# Supplementary Note: Sequential Edits to a Nanobody Against an HPt Domain-Containing Protein

Target, HPt domain-containing protein from Acidobacteriota: MATDPDSGLRGEDPADSRLDLDVMDQLLGLDDGEVGLLEEMLGLYKEDTPGRIEAIGVALAEGDMAEMADVAHAVKGSAGTMGAPKVRAVAALLEGGGRQGKWEAPAGELLERLKAAYGESVAALEAFVAARKAG

Starting nanobody, numbered sequentially along the chain: QVQLQESGGGLVQAGGSLRLSCAASGNTSDLVLQGWYRQAPGKEREFVAGIIRTKTRYADSVKGRFTISRDNAKNTVYLQMNSLKPEDTAVYYCAALGFDDANIYWGQGTQVTVSS

Co-folded model of the target and the binder:
């Protein structure tokens, strides 16, 4: 893990806050500069993450804070792997709220922020992949 | 945490075969990439072969000669190297990428030397 999510989330450059470019360079480097690995990983991210976000919502509704935190932990990890710092940061807030009772905002608001951050991350990752296939 | 241990390297004559193994231990259920990289003296490390979930990929230079496979029960990935050439001489590294933990894991490497 190359950076603290807070260092990427301070908003010094809005384009940088959507994707962690050090993570992008790392993933490209693993594939000899090609985008194929990143494409496969993006596919997995899109296959898994919506269900995880839904599961967070279900666990919250049932009052199962341990389950909610466990699923948020997984979302935090995969967002870090994909270089999606906003998703990682919001997932970390949900995990912390569930494990420690320390809520930055109501859980429902954090869940809506997670959904929005996820959508933004997919758009940014798809654009990144598309630009490299066109070049 | 994941630990990777390579084995199977050695000295072989051109045209020969070797089989590399990479045993993974620790929390292996989350691995999204398991594969092989190689580095010859004075060159950058390069991709050789990998398994990304269910799909296999090969560098053009080894396609048709090398085969990657996985034994899930043993958490071990294999690289069968046939029709070896002196150009295949390198240190071969096993690598793995955890999807949910944002980590790349590397083995310590095993030497493959192909004599003409």
């Amino acid at each position: 893990m190359a950076t603290d999510p807070d260092s990427g989330l301070r908003g010094e450059d809005p384009a940088d806050s959507r994707l962690d470019l050090d993570v992008m360079d790392q993933l490209l480097g693993l594939d000899d500069g090609e985008v194929g690995l990143l494409e496969e990983m993006l596919g997995l991210y899109k296959e898994d993450t919506p269900g995880r976000i839904e599961a967070i919502g279900v666990a919250l509704a049932e009052g199962d804070m341990a389950e909610m935190a466990d699923v948020a932990h997984a979302v935090k990890g995969s967002a870090g792997t994909m270089g999606a710092p906003k998703v990682r940061a919001v997932a970390a807030l949900l995990e912390g709220g569930g494990r420690q009772g320390k809520w930055e905002a109501p859980a429902g608001e954090l869940l809506e922020r997670l959904k929005a951050a996820y959508g933004e991350s997919v758009a940014a990752l798809e654009a990144f992949v598309a630009a490299r296939k066109a070049g | 945490q994941v630990q990777l241990q390579e084995s199977g390297g050695g000295l072989v004559q051109a045209g020969g075969s070797l089989r590399l193994s990479c045993a993974a231990s620790g929390n292996t259920s989350d691995l999204v990439l398991q594969g092989w990289y190689r580095q010859a003296p004075g060159k950058e490390r390069e991709f050789v072969a990998g398994i990304i979930r269910t799909k296999t990929r090969y560098a053009d230079s080894v396609k048709g000669r090398f085969t990657i496979s996985r034994d899930n029960a043993k958490n071990t990935v294999y690289l069968q190297m046939n029709s070896l050439k002196p150009e295949d001489t390198a240190v071969y590294y096993c690598a793995a990428l955890g999807f949910d933990d944002a980590n790349i894991y590397w083995g310590q490497g095993t030497q493959v030397t192909v004599s003409s």

Both the complexes and the binding outcomes described here are computational predictions, scored on modelled interfaces; none is a laboratory measurement.

## F99→P

F99 lies in CDR3 of the binder. Its ring packs against the target's L44, Y45, S78 and M82, while its backbone hydrogen-bonds to T81. The variant replaces it with proline.

Under F99→P, the interface with the target is predicted to become neither stronger nor weaker, so the starting design remains the running best. P99 makes only slight contact with G77, S78 and T81, and the binder's D100 and A102 lose their bonds to R52 and T81. In exchange, binder R53 forms a salt bridge with D48 and binder D101 forms one with R88. These new charge pairs may offset the lost packing.

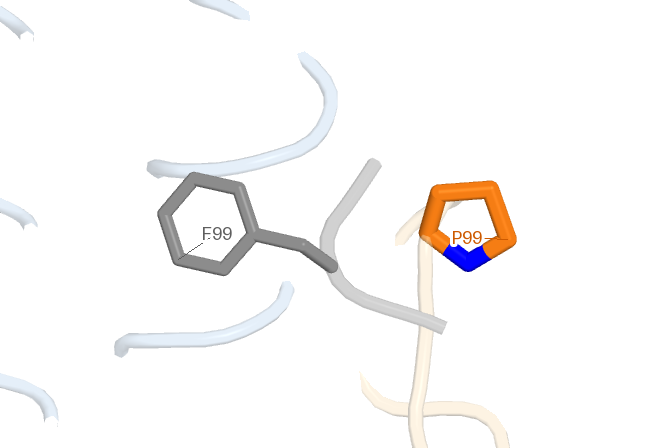
Close-up of F99→P, with the old side chain gray and the new one orange, the old binder laid onto the new pose and no target residue (blue elsewhere) close enough to be drawn. Only one of the repeated predictions is pictured each time, with dashes for its possible hydrogen bonds; the description keeps to bonds found in a majority of the models.

## L33→M and L97→R

Two leucines change together. L33, in CDR1, packs on the target's L37; L97, in CDR3, packs on M41.

With L33→M and L97→R, the binder is predicted to rank far below the running best, which is unchanged. M33 still packs on L37, whereas R97 gives up M41 for a hydrogen bond to Q26. Placing a charge where a greasy side chain had met methionine is a plausible cause, though the pair does not separate the two edits.

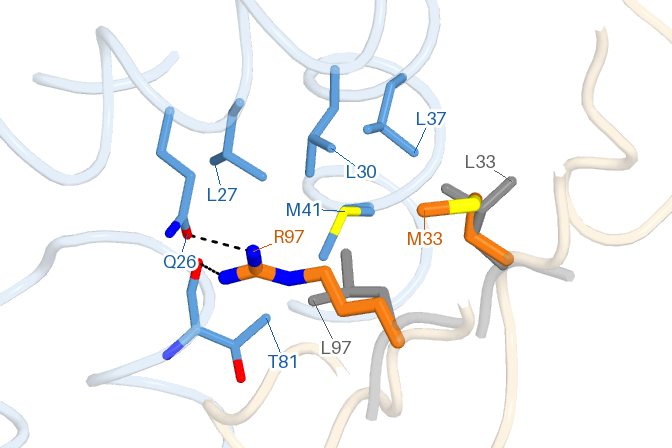
Close-up of L33→M and L97→R, with target residues Q26, L27, L30, L37, M41 and T81.

## G98→L and A102→V

Both positions are in CDR3 and both meet T81 of the target. G98 offers it a backbone hydrogen bond; A102 does the same and also packs on G80 and T81.

Assessed in the model, G98→L with A102→V is predicted to perform about like the running best, which stays in place. L98 loses its backbone bond and hardly contacts T81, while V102 keeps all the contacts of A102. The backbone of binder D101 now bonds to T81, which may make up for the loss at 98.

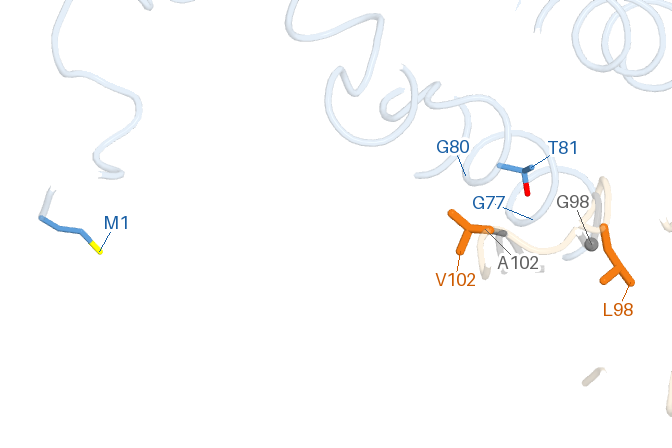
Close-up of G98→L and A102→V, with target residues M1, G77, G80 and T81.

## R53→Y

R53, in CDR2, packs on the target's L44 in the running best. The variant exchanges its long, positively charged side chain for an aromatic one.

In the predictions, R53→Y appears to be neutral, and the running best keeps its arginine. Y53 still packs on L44, adds packing on E40 and hydrogen-bonds to E47. Tyrosine's mix of ring and polar hydroxyl plausibly serves here as well as an arginine that has no salt bridge in this background.

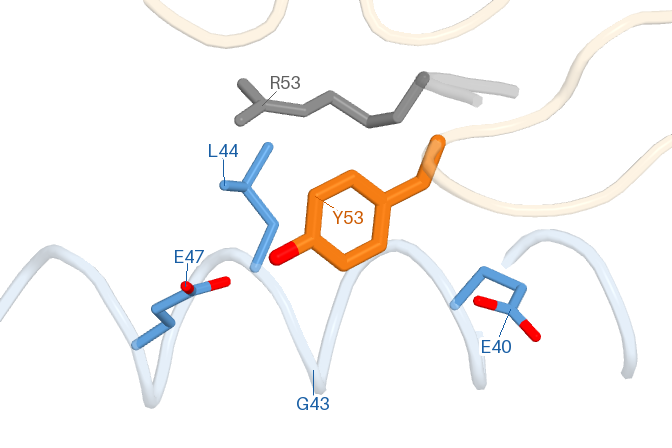
Close-up of R53→Y, with target residues E40, G43, L44 and E47.

## F99→Q and D100→R

Two neighbors in CDR3 change. F99 packs on L44, Y45, S78 and M82 and bonds to T81 through its backbone; D100 forms a salt bridge with the target's R52.

Under F99→Q and D100→R, the interface with the target is predicted to become weaker, and neither edit is kept. Q99 retains the backbone bond and gains a hydrogen bond to D48, but loses the ring's packing. R100 packs on G77 and no longer pairs with R52. Lost greasy contact and a lost charge pair could each contribute; the variant cannot apportion the effect.

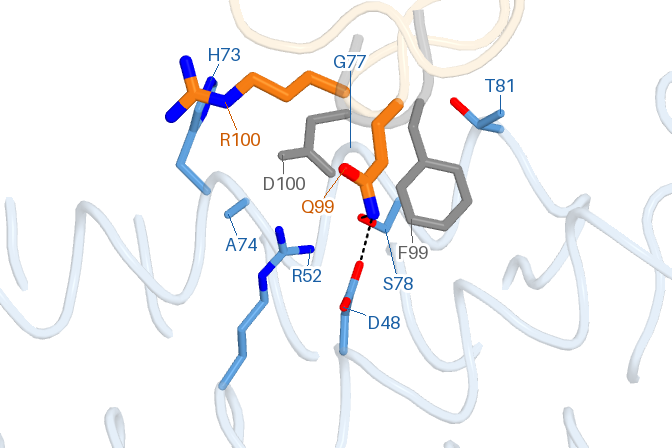
Close-up of F99→Q and D100→R, with target residues D48, R52, H73, A74, G77, S78 and T81.

## V32→A and D100→Y

V32, in CDR1, packs on L44 of the target. D100, in CDR3, holds its salt bridge with R52.

With V32→A and D100→Y, the binder is predicted to rank above the running best. Both edits are carried forward. A32 now packs on M41. Y100 hydrogen-bonds to D48 and R52 and packs on both, as well as on A74 and S78; binder F99 also gains contact with D48. A broad aromatic side chain with a polar end may suit this mixed surface better than a short acid, although the gain belongs to the pair.

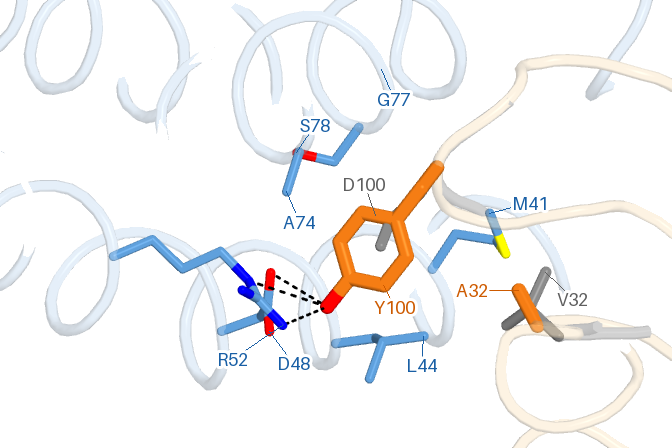
Close-up of V32→A and D100→Y, with target residues M41, L44, D48, R52, A74, G77 and S78.

## I52→V

I52 sits in CDR2 and packs on the target's L37, E40 and M41. Valine is also greasy, but one carbon smaller.

Assessed as a single edit, I52→V is predicted to outperform the running best, and V52 is carried forward. V52 keeps E40 and M41 but releases L37. Around it, binder L33 gains L30 and binder R53 gains E47, while A32 loses M41. These contact changes are mixed and do not clearly explain the improvement.

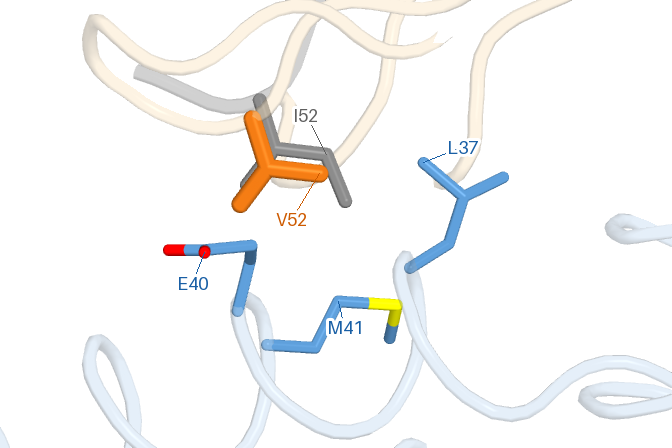
Close-up of I52→V, with target residues L37, E40 and M41.

## D101→H and I104→S

D101, in CDR3, has only marginal contact with T81. I104, near the end of the same loop, packs on the target's Q26 and L30.

In the predictions, D101→H with I104→S appears to be about neutral, so D101 and I104 remain. H101 lies near H73 and T81 without firm contact, and S104 has no lasting contact with the target. Binder L97 shifts from M41 and T81 to L30, and binder R57 loses its salt bridge with D31. The new L30 contact may partly replace that of I104, but the contacts do not fully account for the even result.

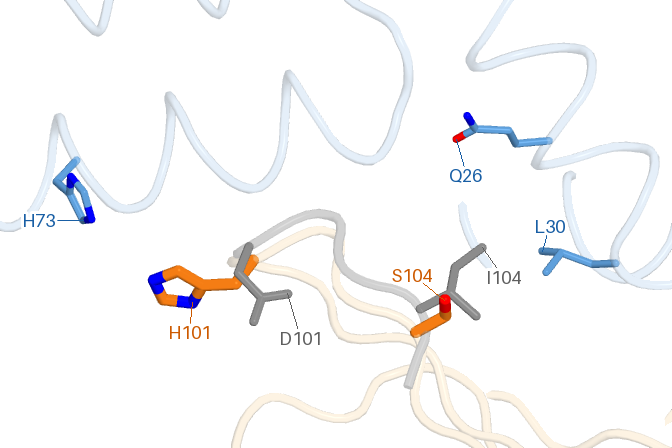
Close-up of D101→H and I104→S, with target residues Q26, L30 and H73.

## R57→N

R57, in CDR2, forms a salt bridge with the target's D31 and packs on G36 and L37. Asparagine is shorter and uncharged.

Under R57→N, the interface with the target is predicted to become stronger, and N57 is carried forward. N57 still engages D31, through a hydrogen bond and packing. Nearby, binder L33 gains M41, V52 regains L37 and R53 gains E40, while F47 loses its backbone bond to D32 and its packing on L37. A compact polar side chain seems sufficient for D31, and the added contacts of its neighbors may account for the gain.

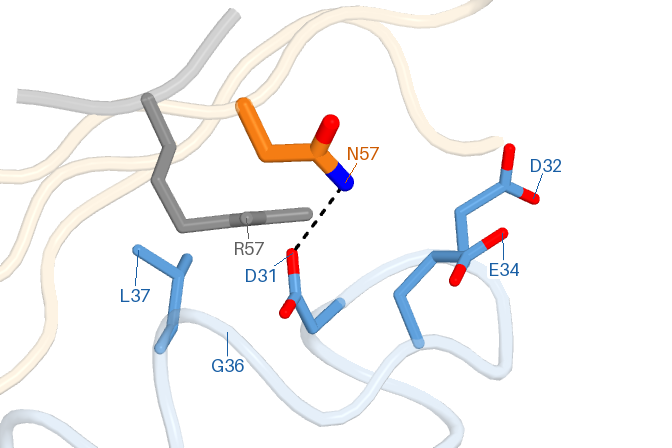
Close-up of R57→N, with target residues D31, D32, E34, G36 and L37.

## R53→K

In the running best, R53 packs on E40 and L44 and forms salt bridges with both E40 and E47 of the target. Lysine keeps the positive charge.

With R53→K, the binder is predicted to rank below the running best, so R53 stays. K53 retains the packing and the salt bridge with E47, but not the one with E40. Since the charge is unchanged, the lost pairing with the second glutamate is the likely cause.

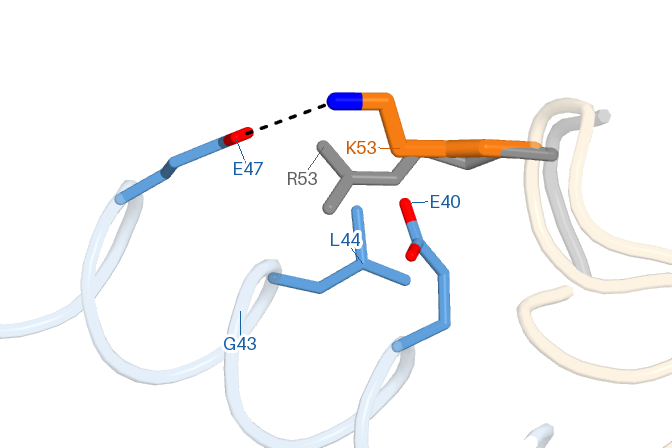
Close-up of R53→K, with target residues E40, G43, L44 and E47.

## A59→Q and F99→A

A59, at the edge of CDR2, has no lasting contact with the target. F99 now packs on L44, Y45, D48, S78 and M82, and its backbone bonds to T81.

Assessed together, A59→Q and F99→A are predicted to underperform the running best by a wide margin, and neither is kept. Q59 also stays clear of the target. A99 only grazes G77, S78 and T81, and binder Y100 loses its packing on D48. Loss of the large ring is the likelier cause, though the edits were not tested apart.

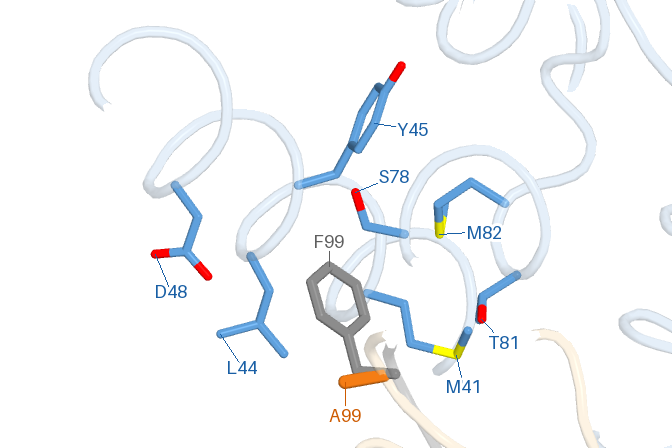
Close-up of A59→Q and F99→A, with target residues M41, L44, Y45, D48, S78, T81 and M82.

## Y100→K

Y100 hydrogen-bonds to the target's D48 and R52 and packs on D48, R52, A74 and S78. The variant puts lysine there.

In the predictions, Y100→K appears to compromise binding, and Y100 remains. K100 keeps only its packing on A74 and brings a positive charge close to that of R52. Repulsion between like charges, together with the lost aromatic contact, probably explains the decline.

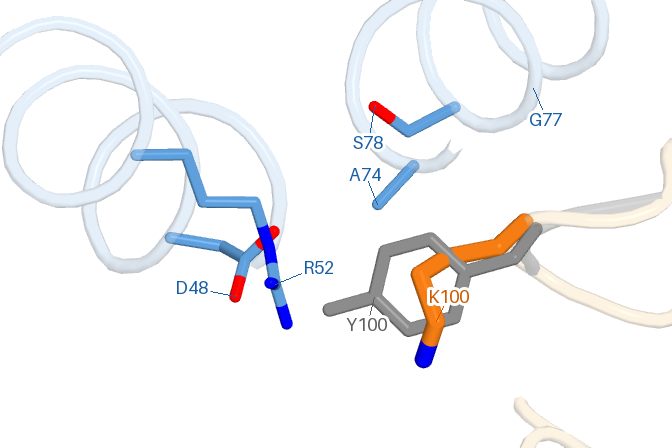
Close-up of Y100→K, with target residues D48, R52, A74, G77 and S78.

## L33→T

L33 now packs on three greasy target residues, L30, L37 and M41. Threonine is smaller and more polar.

Under L33→T, the interface with the target is predicted to become far weaker, so L33 is retained. T33 has little more than a slight contact with L37. Binder V52 also loses M41, and R53 loses its packing on E40. The drop likely reflects lost greasy surface at the center of these contacts.

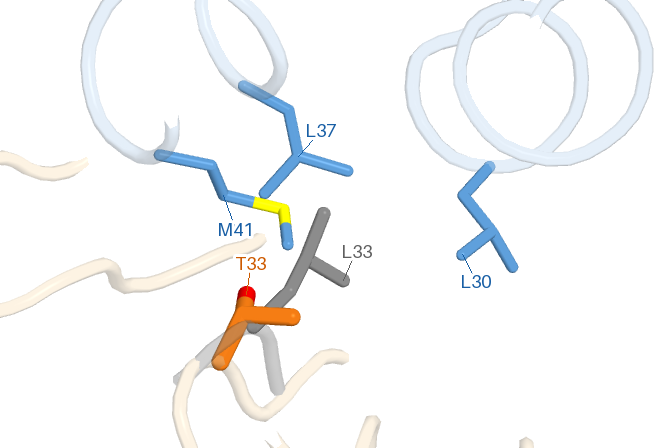
Close-up of L33→T, with target residues L30, L37 and M41.

## F99→S

F99 changes alone again, this time to serine, from the same packing on L44, Y45, D48, S78 and M82 and the same backbone bond to T81.

With F99→S, the binder is predicted to rank far below the running best, which is unchanged. S99 keeps the backbone bond but none of the packing, and binder Y100 loses its contacts with D48 and S78. The backbone bond alone therefore seems unable to replace the ring.

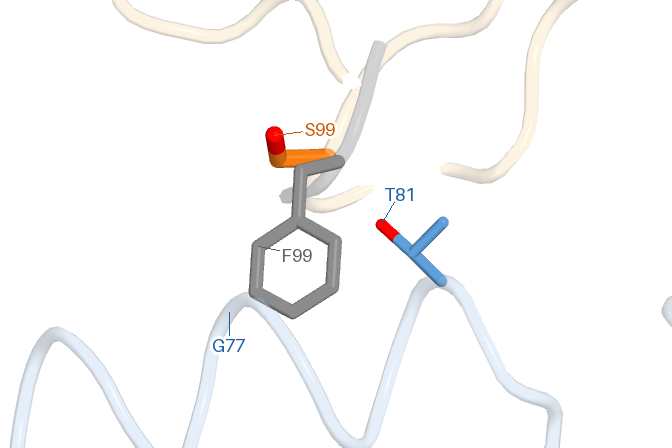
Close-up of F99→S, the old binder laid onto the new pose, with target residues G77 and T81.

## F99→W and Y100→D

Two neighbors change together: F99, with its packing and backbone bond, and Y100, with its contacts to D48, R52, A74 and S78.

Assessed as a pair, F99→W and Y100→D are predicted to underperform the running best, and neither is carried forward. W99 keeps most of the packing, adds M41 and T81, and hydrogen-bonds to D48. D100 regains a salt bridge with R52 but sits close to the like charge of D48. That repulsion may contribute, although the tryptophan's own effect remains unresolved.

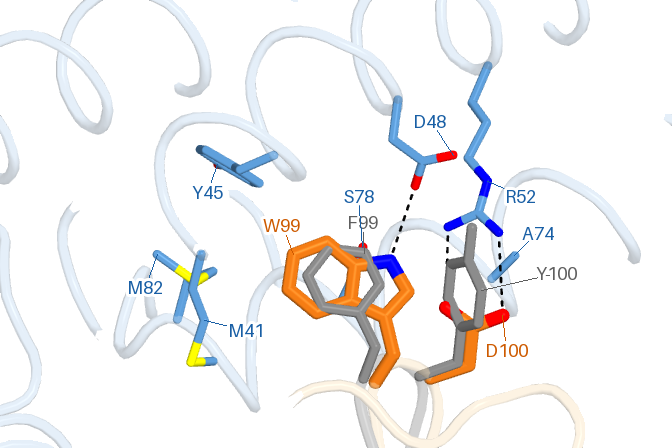
Close-up of F99→W and Y100→D, with target residues M41, Y45, D48, R52, A74, S78 and M82.

## Overall best design

The overall best design carries V32→A, I52→V, R57→N and D100→Y, and is predicted to bind far more strongly than the starting nanobody.

Final nanobody: QVQLQESGGGLVQAGGSLRLSCAASGNTSDLALQGWYRQAPGKEREFVAGIVRTKTNYADSVKGRFTISRDNAKNTVYLQMNSLKPEDTAVYYCAALGFYDANIYWGQGTQVTVSS

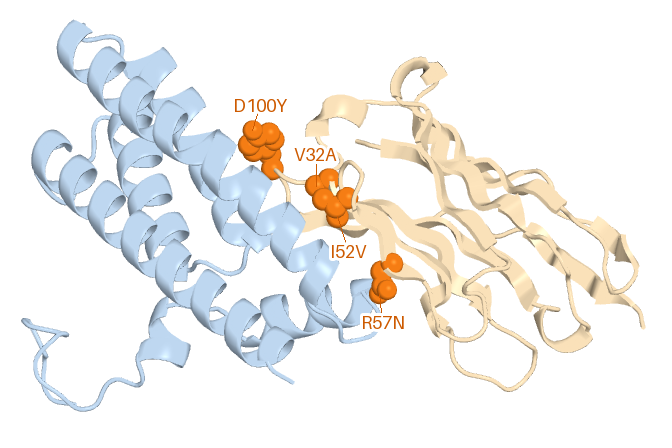
The whole final complex, with the target pale blue, the binder pale orange, and the side chains that differ from the start shown as orange spheres.

## What this target wants from a binder

The predictions favor a greasy core flanked by well-placed polar groups. Position 33 needs a sizeable greasy side chain against L30, L37 and M41; leucine serves, and threonine is costly. Position 97 probably wants the same, though arginine there was tried only alongside another edit. Valine is favored at 52.

Position 99 favors phenylalanine over L44, Y45, S78 and M82. Serine is far worse, and alanine probably is too. Proline was tolerated only in the starting background, where new salt bridges formed. Position 100 favors tyrosine between D48 and R52: lysine is worse, and aspartate fared worse in a paired edit.

Arginine suits position 53 once it reaches both E40 and E47; tyrosine matched it only before those salt bridges had formed. At 57, a small polar asparagine is enough for D31. Positions 98, 101, 102 and 104 look more tolerant, on the evidence of paired edits. Above all, the predictions advise against trimming the greasy contacts at 33 and 99, or placing a positive charge beside R52.